Client: The target is a DUF2087 domain-containing protein from Proteinivorax.

Target sequence: MNEIFETTQAQQEKIIKNYFEENEKLKLKQMPAKQKRKAVILKRIAEEFNPDSKYTEKEVNDLIENIYPDYVTIRRYLIEFGFMERTKDGSKYWIKR

Starting nanobody: QVKLEESGGGSVQTGGSLRLTCAASGRTFIIAIMGWFRQAPGKEREFVSGIDLEDGRTGYADSVKGRFTISRDNAKNTVDLQMNSLKPEDTAIYYCAAISLISLLLGRGYYDYWGQGTQVTVSS

In silico complex, binder last:
Amino acid sequence: MNEIFETTQAQQEKIIKNYFEENEKLKLKQMPAKQKRKAVILKRIAEEFNPDSKYTEKEVNDLIENIYPDYVTIRRYLIEFGFMERTKDGSKYWIKR
Amino acid sequence: QVKLEESGGGSVQTGGSLRLTCAASGRTFIIAIMGWFRQAPGKEREFVSGIDLEDGRTGYADSVKGRFTISRDNAKNTVDLQMNSLKPEDTAIYYCAAISLISLLLGRGYYDYWGQGTQVTVSS
């Protein structure tokens, strides 16, 4: 039953290819409208963070801004979708294991 | 966080019907799949039915196929399970459960969120 709901790795790679530029730097062309596609994009962006590091909000903003100009939306989504966590006061961010 | 609350449980005779509702609250936009599990006394929890909240695809355990129908109302953040032609074997605690988008993409194979359960009792 759970197989009917899976998003395969091949499907994820197709979404990544369609939404990111094909070059040495990771650049997101546009934000997807569908939630599953958003989650795929966010997963890929989260991979750019070191899971052993803690970041300030500015460091997170600067990293995301290199990928997509609306870094506030991406930063908020990374928290809301569960890819990252932060302190209550927003002083530190990190990848959720 | 996401909270799941079941309602609609109760007692019916064989051949009867019940409708269960699961209401999701909190950060519901992160939920990809909602569904139902059940656990009879002395048995392991088993999958009953699920629905993909984005595209509406449904799945059913073989034991309930044709008798149970799952449906969604995304505006209300609810999922219903219509249970028809009930049998004593359907007696169980029914749990609402949900898979987040991140868990679905990571292929974790488990449901992140669970309700407290609602008793369904089908008498002979």
């Amino acid at each position: 039953m759970n197989e009917i709901f899976e998003t395969t790795q091949a499907q994820q790679e197709k979404i990544i290819k369609n939404y990111f530029e094909e070059n040495e730097k990771l650049k997101l062309k546009q934000m997807p409208a569908k939630q599953k596609r958003k989650a795929v994009i966010l997963k890929r962006i989260a991979e750019e963070f070191n899971p052993d590091s803690k970041y300030t909000e500015k460091e997170v903003n600067d990293l995301i801004e290199n990928i997509y100009p609306d870094y506030v939306t991406i930063r908020r989504y990374l928290i809301e979708f569960g890819f990252m966590e932060r302190t209550k006061d927003g002083s530190k961010y990190w990848i959720k294991r | 966080q996401v909270k799941l609350e079941e309602s609609g449980g109760g007692s019916v005779q064989t051949g009867g019907s019940l409708r269960l509702t699961c209401a999701a609250s909190g950060r519901t936009f992160i939920i990809a799949i909602m569904g139902w599990f059940r656990q009879a006394p002395g048995k392991e929890r088993e999958f009953v039915s699920g629905i993909d909240l984005e595209d509406g695809r449904t799945g059913y355990a073989d034991s309930v196929k044709g008798r149970f129908t799952i449906s969604r109302d995304n505006a209300k953040n609810t999922v219903d399970l219509q249970m028809n032609s009930l049998k004593p074997e359907d007696t169980a605690i029914y749990y609402c459960a949900a898979i987040s988008l991140i868990s679905l993409l990571l292929g974790r194979g488990y449901y992140d969120y669970w309700g407290q359960g609602t008793q369904v009792t089908v008498s002979s």

Consultant: All structures and binding outcomes here are computed predictions, not measurements.

Client: Would a candidate with Asp52→Ser and Ile102→Leu be preferred over our template, the starting nanobody?

Consultant: No, the template is predicted to bind better. In CDR2, Asp52 forms a salt bridge with target Lys36 and rests against target Phe5. Neutral serine loses the bridge and only grazes the ring. In CDR3, Leu102 keeps isoleucine's contacts with target Gly82 and Phe83, so the missing charge is the likelier cause.

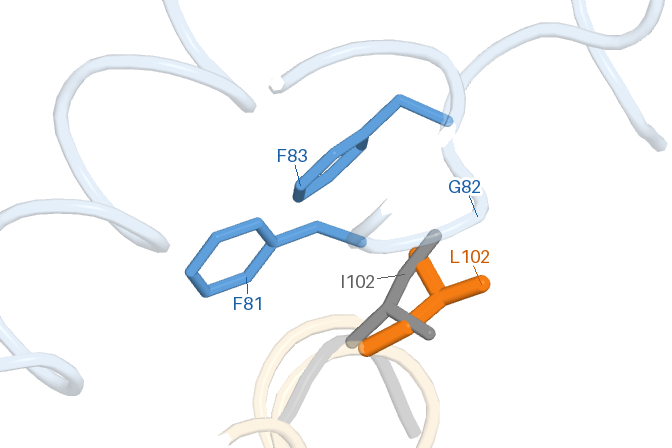
Ile102→Leu, with the old side chain gray, the new one orange, and target Phe81, Gly82 and Phe83 blue. Only one of the repeated predictions is pictured each time, with dashes for its possible hydrogen bonds; only those that persist from model to model count as bonds in the text.

Client: What verdict would you give Phe29→Trp with Glu54→Lys?

Consultant: Unfavourable; predicted binding drops sharply. Phe29 in CDR1 lies against target Glu80 and Phe81, while Glu54 in CDR2 hydrogen-bonds to the backbone of target Gln35 and Lys36. The candidate cannot be placed reliably, so crowding by tryptophan and repulsion between lysines are only guesses.

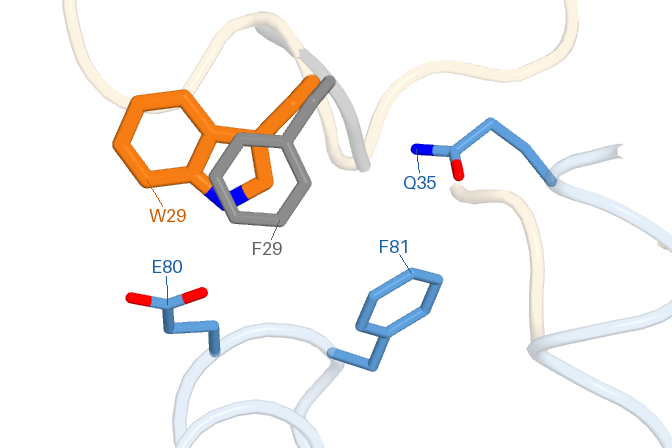
Phe29→Trp laid onto the template's pose, beside target Gln35, Glu80 and Phe81.

Client: Claim: Asp52→Glu with Ile99→Leu makes a better binder. Agree or disagree?

Consultant: Agree, it is predicted to bind better and becomes the template. The longer Glu52 keeps the bridge to target Lys36 and meets target Ile4 instead of Phe5. In CDR3, Leu99 gives that phenylalanine a hydrophobic partner, where Ile99 has no lasting contact. The binder also shifts, so neither change earns sole credit.

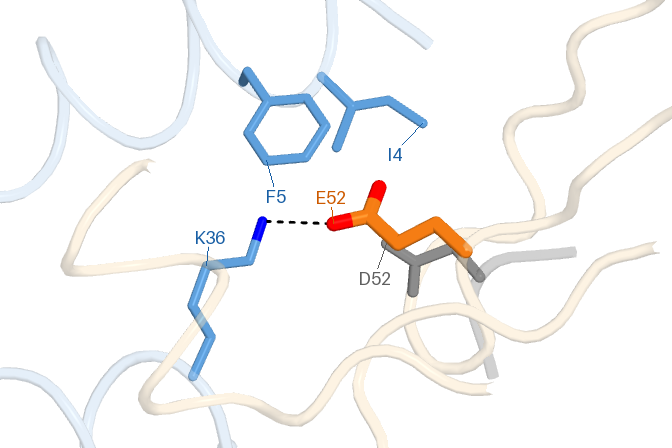
Asp52→Glu beside target Ile4, Phe5 and Lys36.

Client: Should Arg27→Lys with Leu105→Gln be considered a downgrade?

Consultant: Yes, a predicted downgrade. In CDR1, Lys27 loses arginine's hydrogen bond to the backbone of target Glu80. In CDR3, Gln105 still meets target Gln12, Ala39, Val40 and Lys43, but the backbone hydrogen bond to target Gln9 goes as the pose moves. A polar amide probably suits the alanine and valine less well than leucine does.

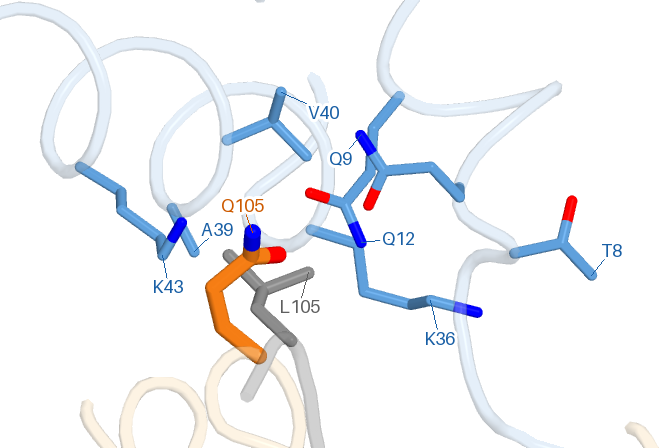
Leu105→Gln among target Gln9, Gln12, Ala39, Val40 and Lys43.

Client: Is the interaction likely to be reinforced by Gly59→Asn with Leu104→Asp?

Consultant: No, it is predicted to be undermined. Asn59 in CDR2 gains contact with target Ile4 and Phe5, but Asp104 in CDR3 trades leucine's packing against target Phe5 and Thr8 for hydrogen bonds to Thr7. The binder moves, and its Asp55 loses a salt bridge to target Lys36. The gains apparently fail to repay those losses.

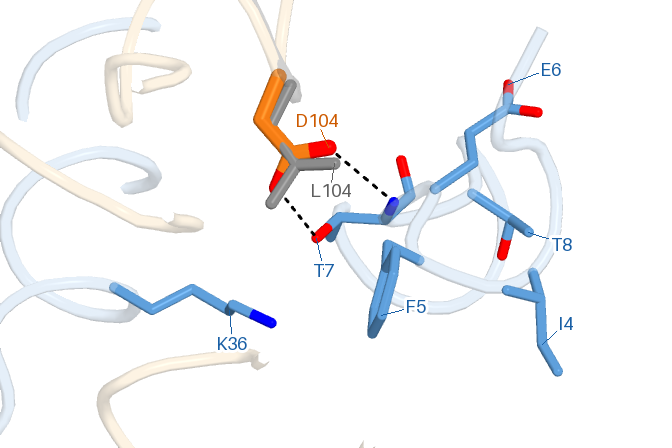
Leu104→Asp beside target Phe5, Thr7 and Thr8.

Client: Would Asp55→Glu with Tyr110→Lys be preferred over the template?

Consultant: Yes, it is expected to bind better, and both changes carry forward. Either acid at CDR2 position 55 pairs with target Lys36, and neither residue at CDR3 position 110 touches the target consistently. The contacts do not explain the gain.

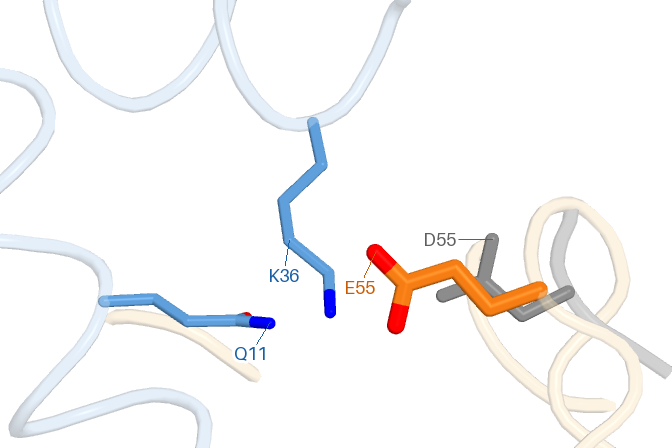
Asp55→Glu beside target Gln11 and Lys36.

Client: What is your verdict on Glu52→Tyr with Leu104→Tyr?

Consultant: Unfavourable; modelled binding falls steeply. Tyr52 reaches target Phe5 but gives up Ile4 and the salt bridge to Lys36. Tyr104 adds packing and hydrogen bonds around target Phe5, Glu6 and Thr7, yet the binder shifts and its Arg57 leaves target Ile4 and Thr7. The larger rings seem a poor exchange for the charge pair and the earlier fit.

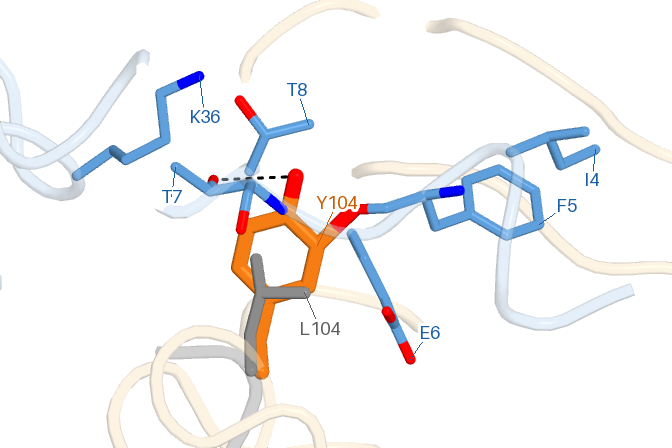
Leu104→Tyr beside target Phe5, Glu6, Thr7 and Lys36.

Client: Claim: Glu52→Asp with Glu54→Asp improves on the template. Do you agree?

Consultant: I disagree; it is predicted to bind worse. Asp52 still bridges to target Lys36, but Asp54 loses the hydrogen bonds to the backbone of target Gln35 and Lys36. The pose changes too, parting binder Leu99 from target Phe5. Since both charges are preserved, side-chain reach appears to matter.

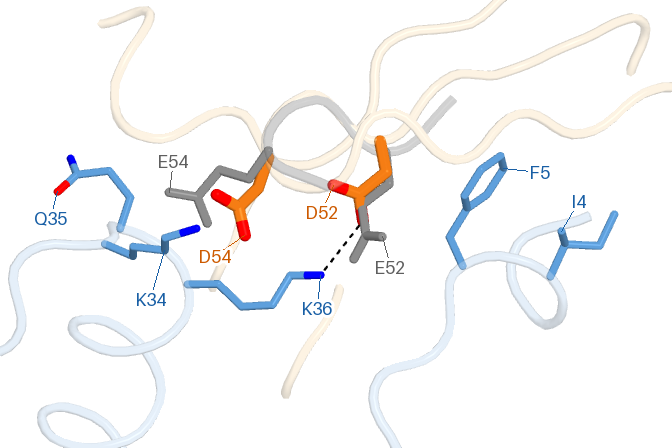
Glu52→Asp and Glu54→Asp beside target Ile4, Phe5, Lys34, Gln35 and Lys36.

Client: Does Arg57→Trp with Gly109→Phe count as a downgrade?

Consultant: Yes, a large predicted downgrade. In CDR2, Trp57 lies against target Ile4 and Thr7 and removes a positive charge near target Lys36, but lacks arginine's hydrogen bond to that threonine. Phe109 in CDR3 meets target Phe5, which glycine only brushes. Meanwhile binder Glu54 loses its hold on target Gln35, suggesting that the added bulk disturbs the fit.

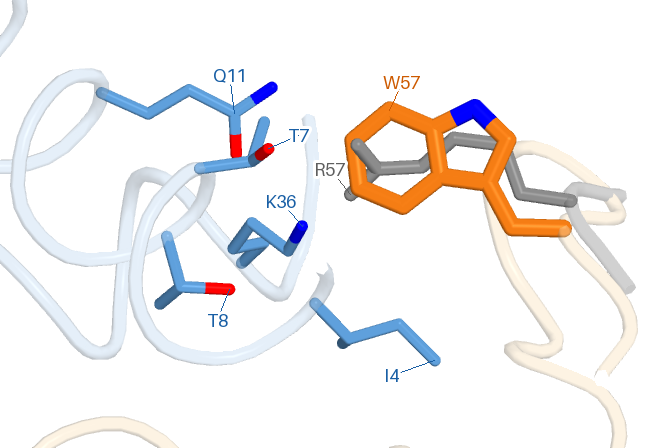
Arg57→Trp beside target Ile4, Thr7 and Lys36.

Client: Are Glu55→Gln and Leu101→Val likely to reinforce the interaction?

Consultant: No, they are predicted to undermine it severely. Glutamine removes a charge that pairs with target Lys36. Valine shortens a CDR3 side chain nestled among target Gln35, Lys36, Ala39 and Phe81. Either loss could matter, but the candidate has no dependable pose to inspect.

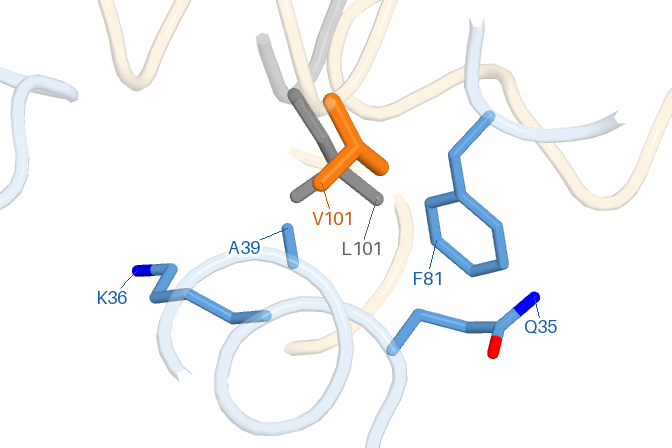
Leu101→Val with target Gln35, Lys36, Ala39 and Phe81.

Client: Would you prefer Gly50→Gln with Gly59→Pro over the template?

Consultant: No, the template has better predicted binding. Both CDR2 glycines skim target Met1, whereas Gln50 only brushes target Ile4 and Pro59 makes no lasting contact. Binder Ile33 and framework Phe47 lose target Met1, and binder Glu52 loses its salt bridge. The glycines may provide room or flexibility that their neighbours need.

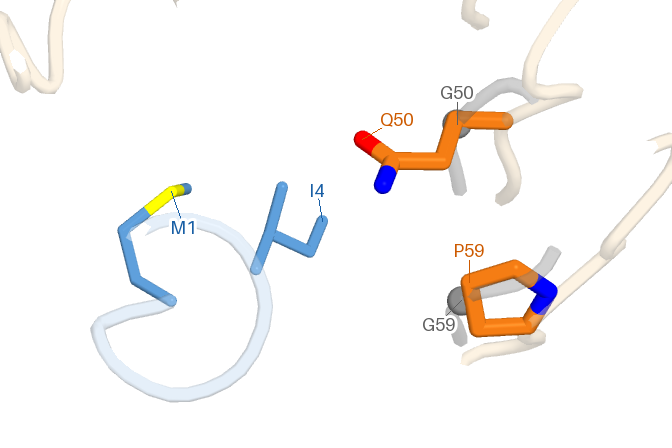
Gly50→Gln and Gly59→Pro beside target Met1 and Ile4.

Client: How would you judge Met34→Ile with Leu53→Val?

Consultant: Favourable; predicted binding goes up, making this the template. Position 34 in CDR1 and position 53 in CDR2 have no consistent target contact before or after. However, binder Phe29 gains packing against target Gln35, and binder Ile30 against target Phe81. The changes may act indirectly by adjusting how the loops sit.

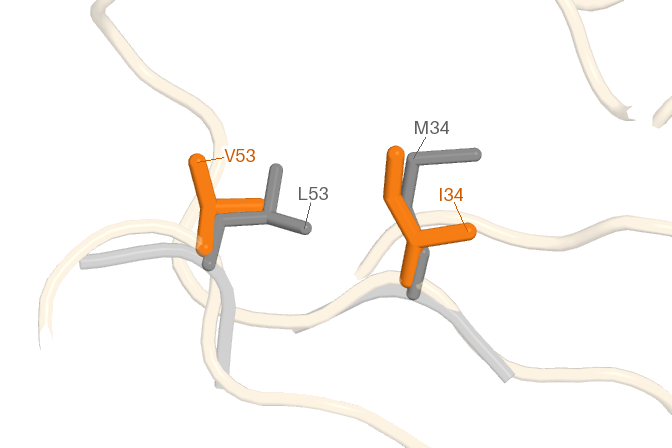
Met34→Ile and Leu53→Val, with no target residue close enough to draw.

Client: Claim: the candidate with Leu106→Pro and Arg108→Gln binds better. Agree or disagree?

Consultant: Disagree; it is predicted to bind far worse. In CDR3, Pro106 gives up leucine's packing against target Lys43, and Gln108 loses arginine's faint touch on target Phe5. The binder repositions, and CDR1 loses contacts with target Gln35, Glu80 and Phe81. Proline's constrained backbone may reshape the loop, though its effect is not isolated.

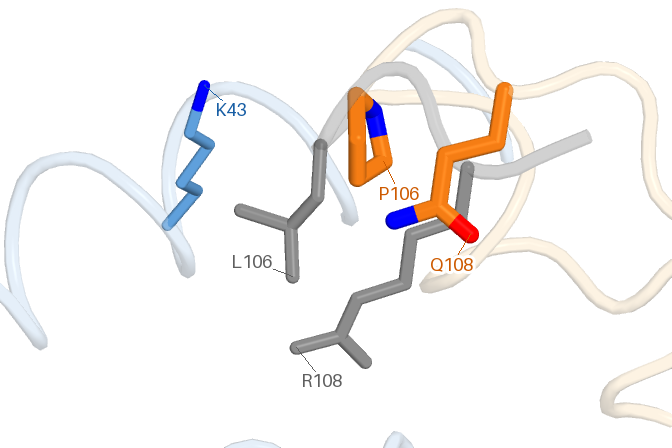
Leu106→Pro and Arg108→Gln with target Lys43.

Client: Should we regard Arg57→Val with Gly107→Leu as a downgrade?

Consultant: Yes, a downgrade in predicted binding. Val57 exchanges target Ile4 and Thr7 for Phe5, and its side chain cannot hydrogen-bond. Leu107 in CDR3 finds no stable partner, where glycine skims target Phe5 and Gln9. In the altered pose, binder Glu55 switches from target Lys36 to Lys34, which may also contribute.

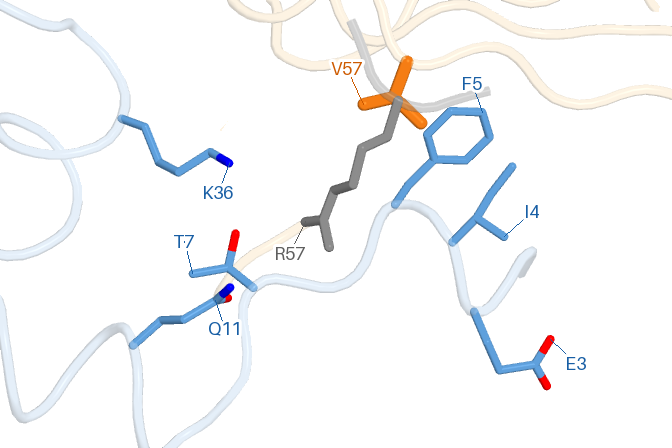
Arg57→Val beside target Ile4, Phe5, Thr7 and Lys36.

Client: Is Ile102→Phe with Ser103→Asn likely to reinforce the interaction?

Consultant: Yes, it is predicted to be reinforced, and both changes are kept. Ile102 rests against target Phe83, while the broader Phe102 also covers target Gly82 and Lys96. Position 103 makes no regular contact either way. The ring is the plausible contributor, although asparagine could influence the loop.

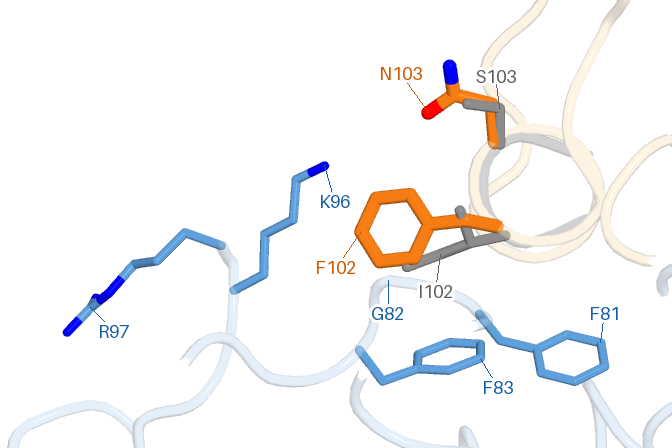
Ile102→Phe and Ser103→Asn beside target Gly82, Phe83 and Lys96.

Client: Would Arg57→Ser with Leu106→Ile be preferred over the template?

Consultant: No, the template is expected to bind better. Short Ser57 loses target Ile4 and Thr7, and Ile106 only grazes target Lys43, perhaps because it branches nearer the backbone than leucine. Binder Leu99 and Leu104 also come away from target Phe5.

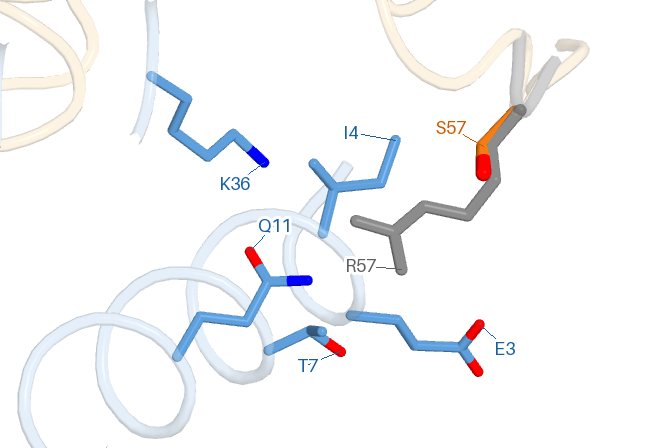
Arg57→Ser beside target Ile4, Thr7 and Lys36.

Client: Which design is best overall?

Consultant: The one combining Met34→Ile, Asp52→Glu, Leu53→Val, Asp55→Glu, Ile99→Leu, Ile102→Phe, Ser103→Asn and Tyr110→Lys. It has a confidently modelled interface and is predicted to bind far better than the starting nanobody.

Final sequence: QVKLEESGGGSVQTGGSLRLTCAASGRTFIIAIIGWFRQAPGKEREFVSGIEVEEGRTGYADSVKGRFTISRDNAKNTVDLQMNSLKPEDTAIYYCAALSLFNLLLGRGKYDYWGQGTQVTVSS

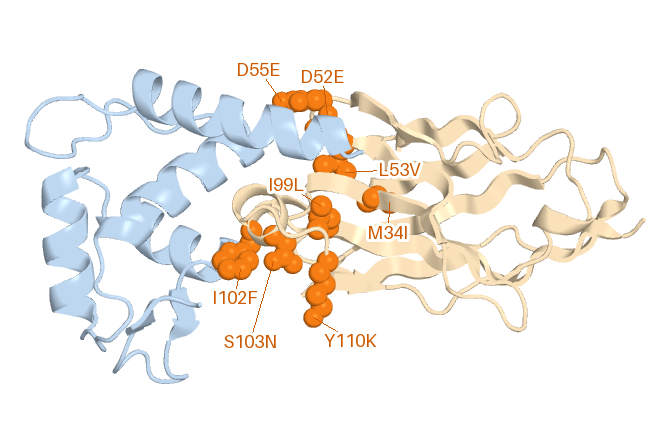
The final complex, with the target pale blue, the binder pale orange and side chains that differ from the start as orange spheres.

Client: What does this target want from a binder?

Consultant: The predictions favour glutamates in CDR2, with positions 52 and 55 pairing with target Lys36 and position 54 reaching the nearby target backbone. They also favour binder Arg57 against target Ile4 and Thr7, despite the like charge close by.

In CDR3 they favour hydrophobic side chains: leucines at 99 and 104 on target Phe5, leucines at 101, 105 and 106 along the target helix from Gln35 to Lys43, and phenylalanine at 102 by target Phe83. Binder Phe29 and Ile30 cover target Phe81.

Because the changes come in pairs, individual blame is uncertain. Still, the predictions argue against neutralising or shortening those acids, replacing Arg57, making positions 104 or 105 polar, putting proline at 106, or filling the glycine positions at the edge of the interface.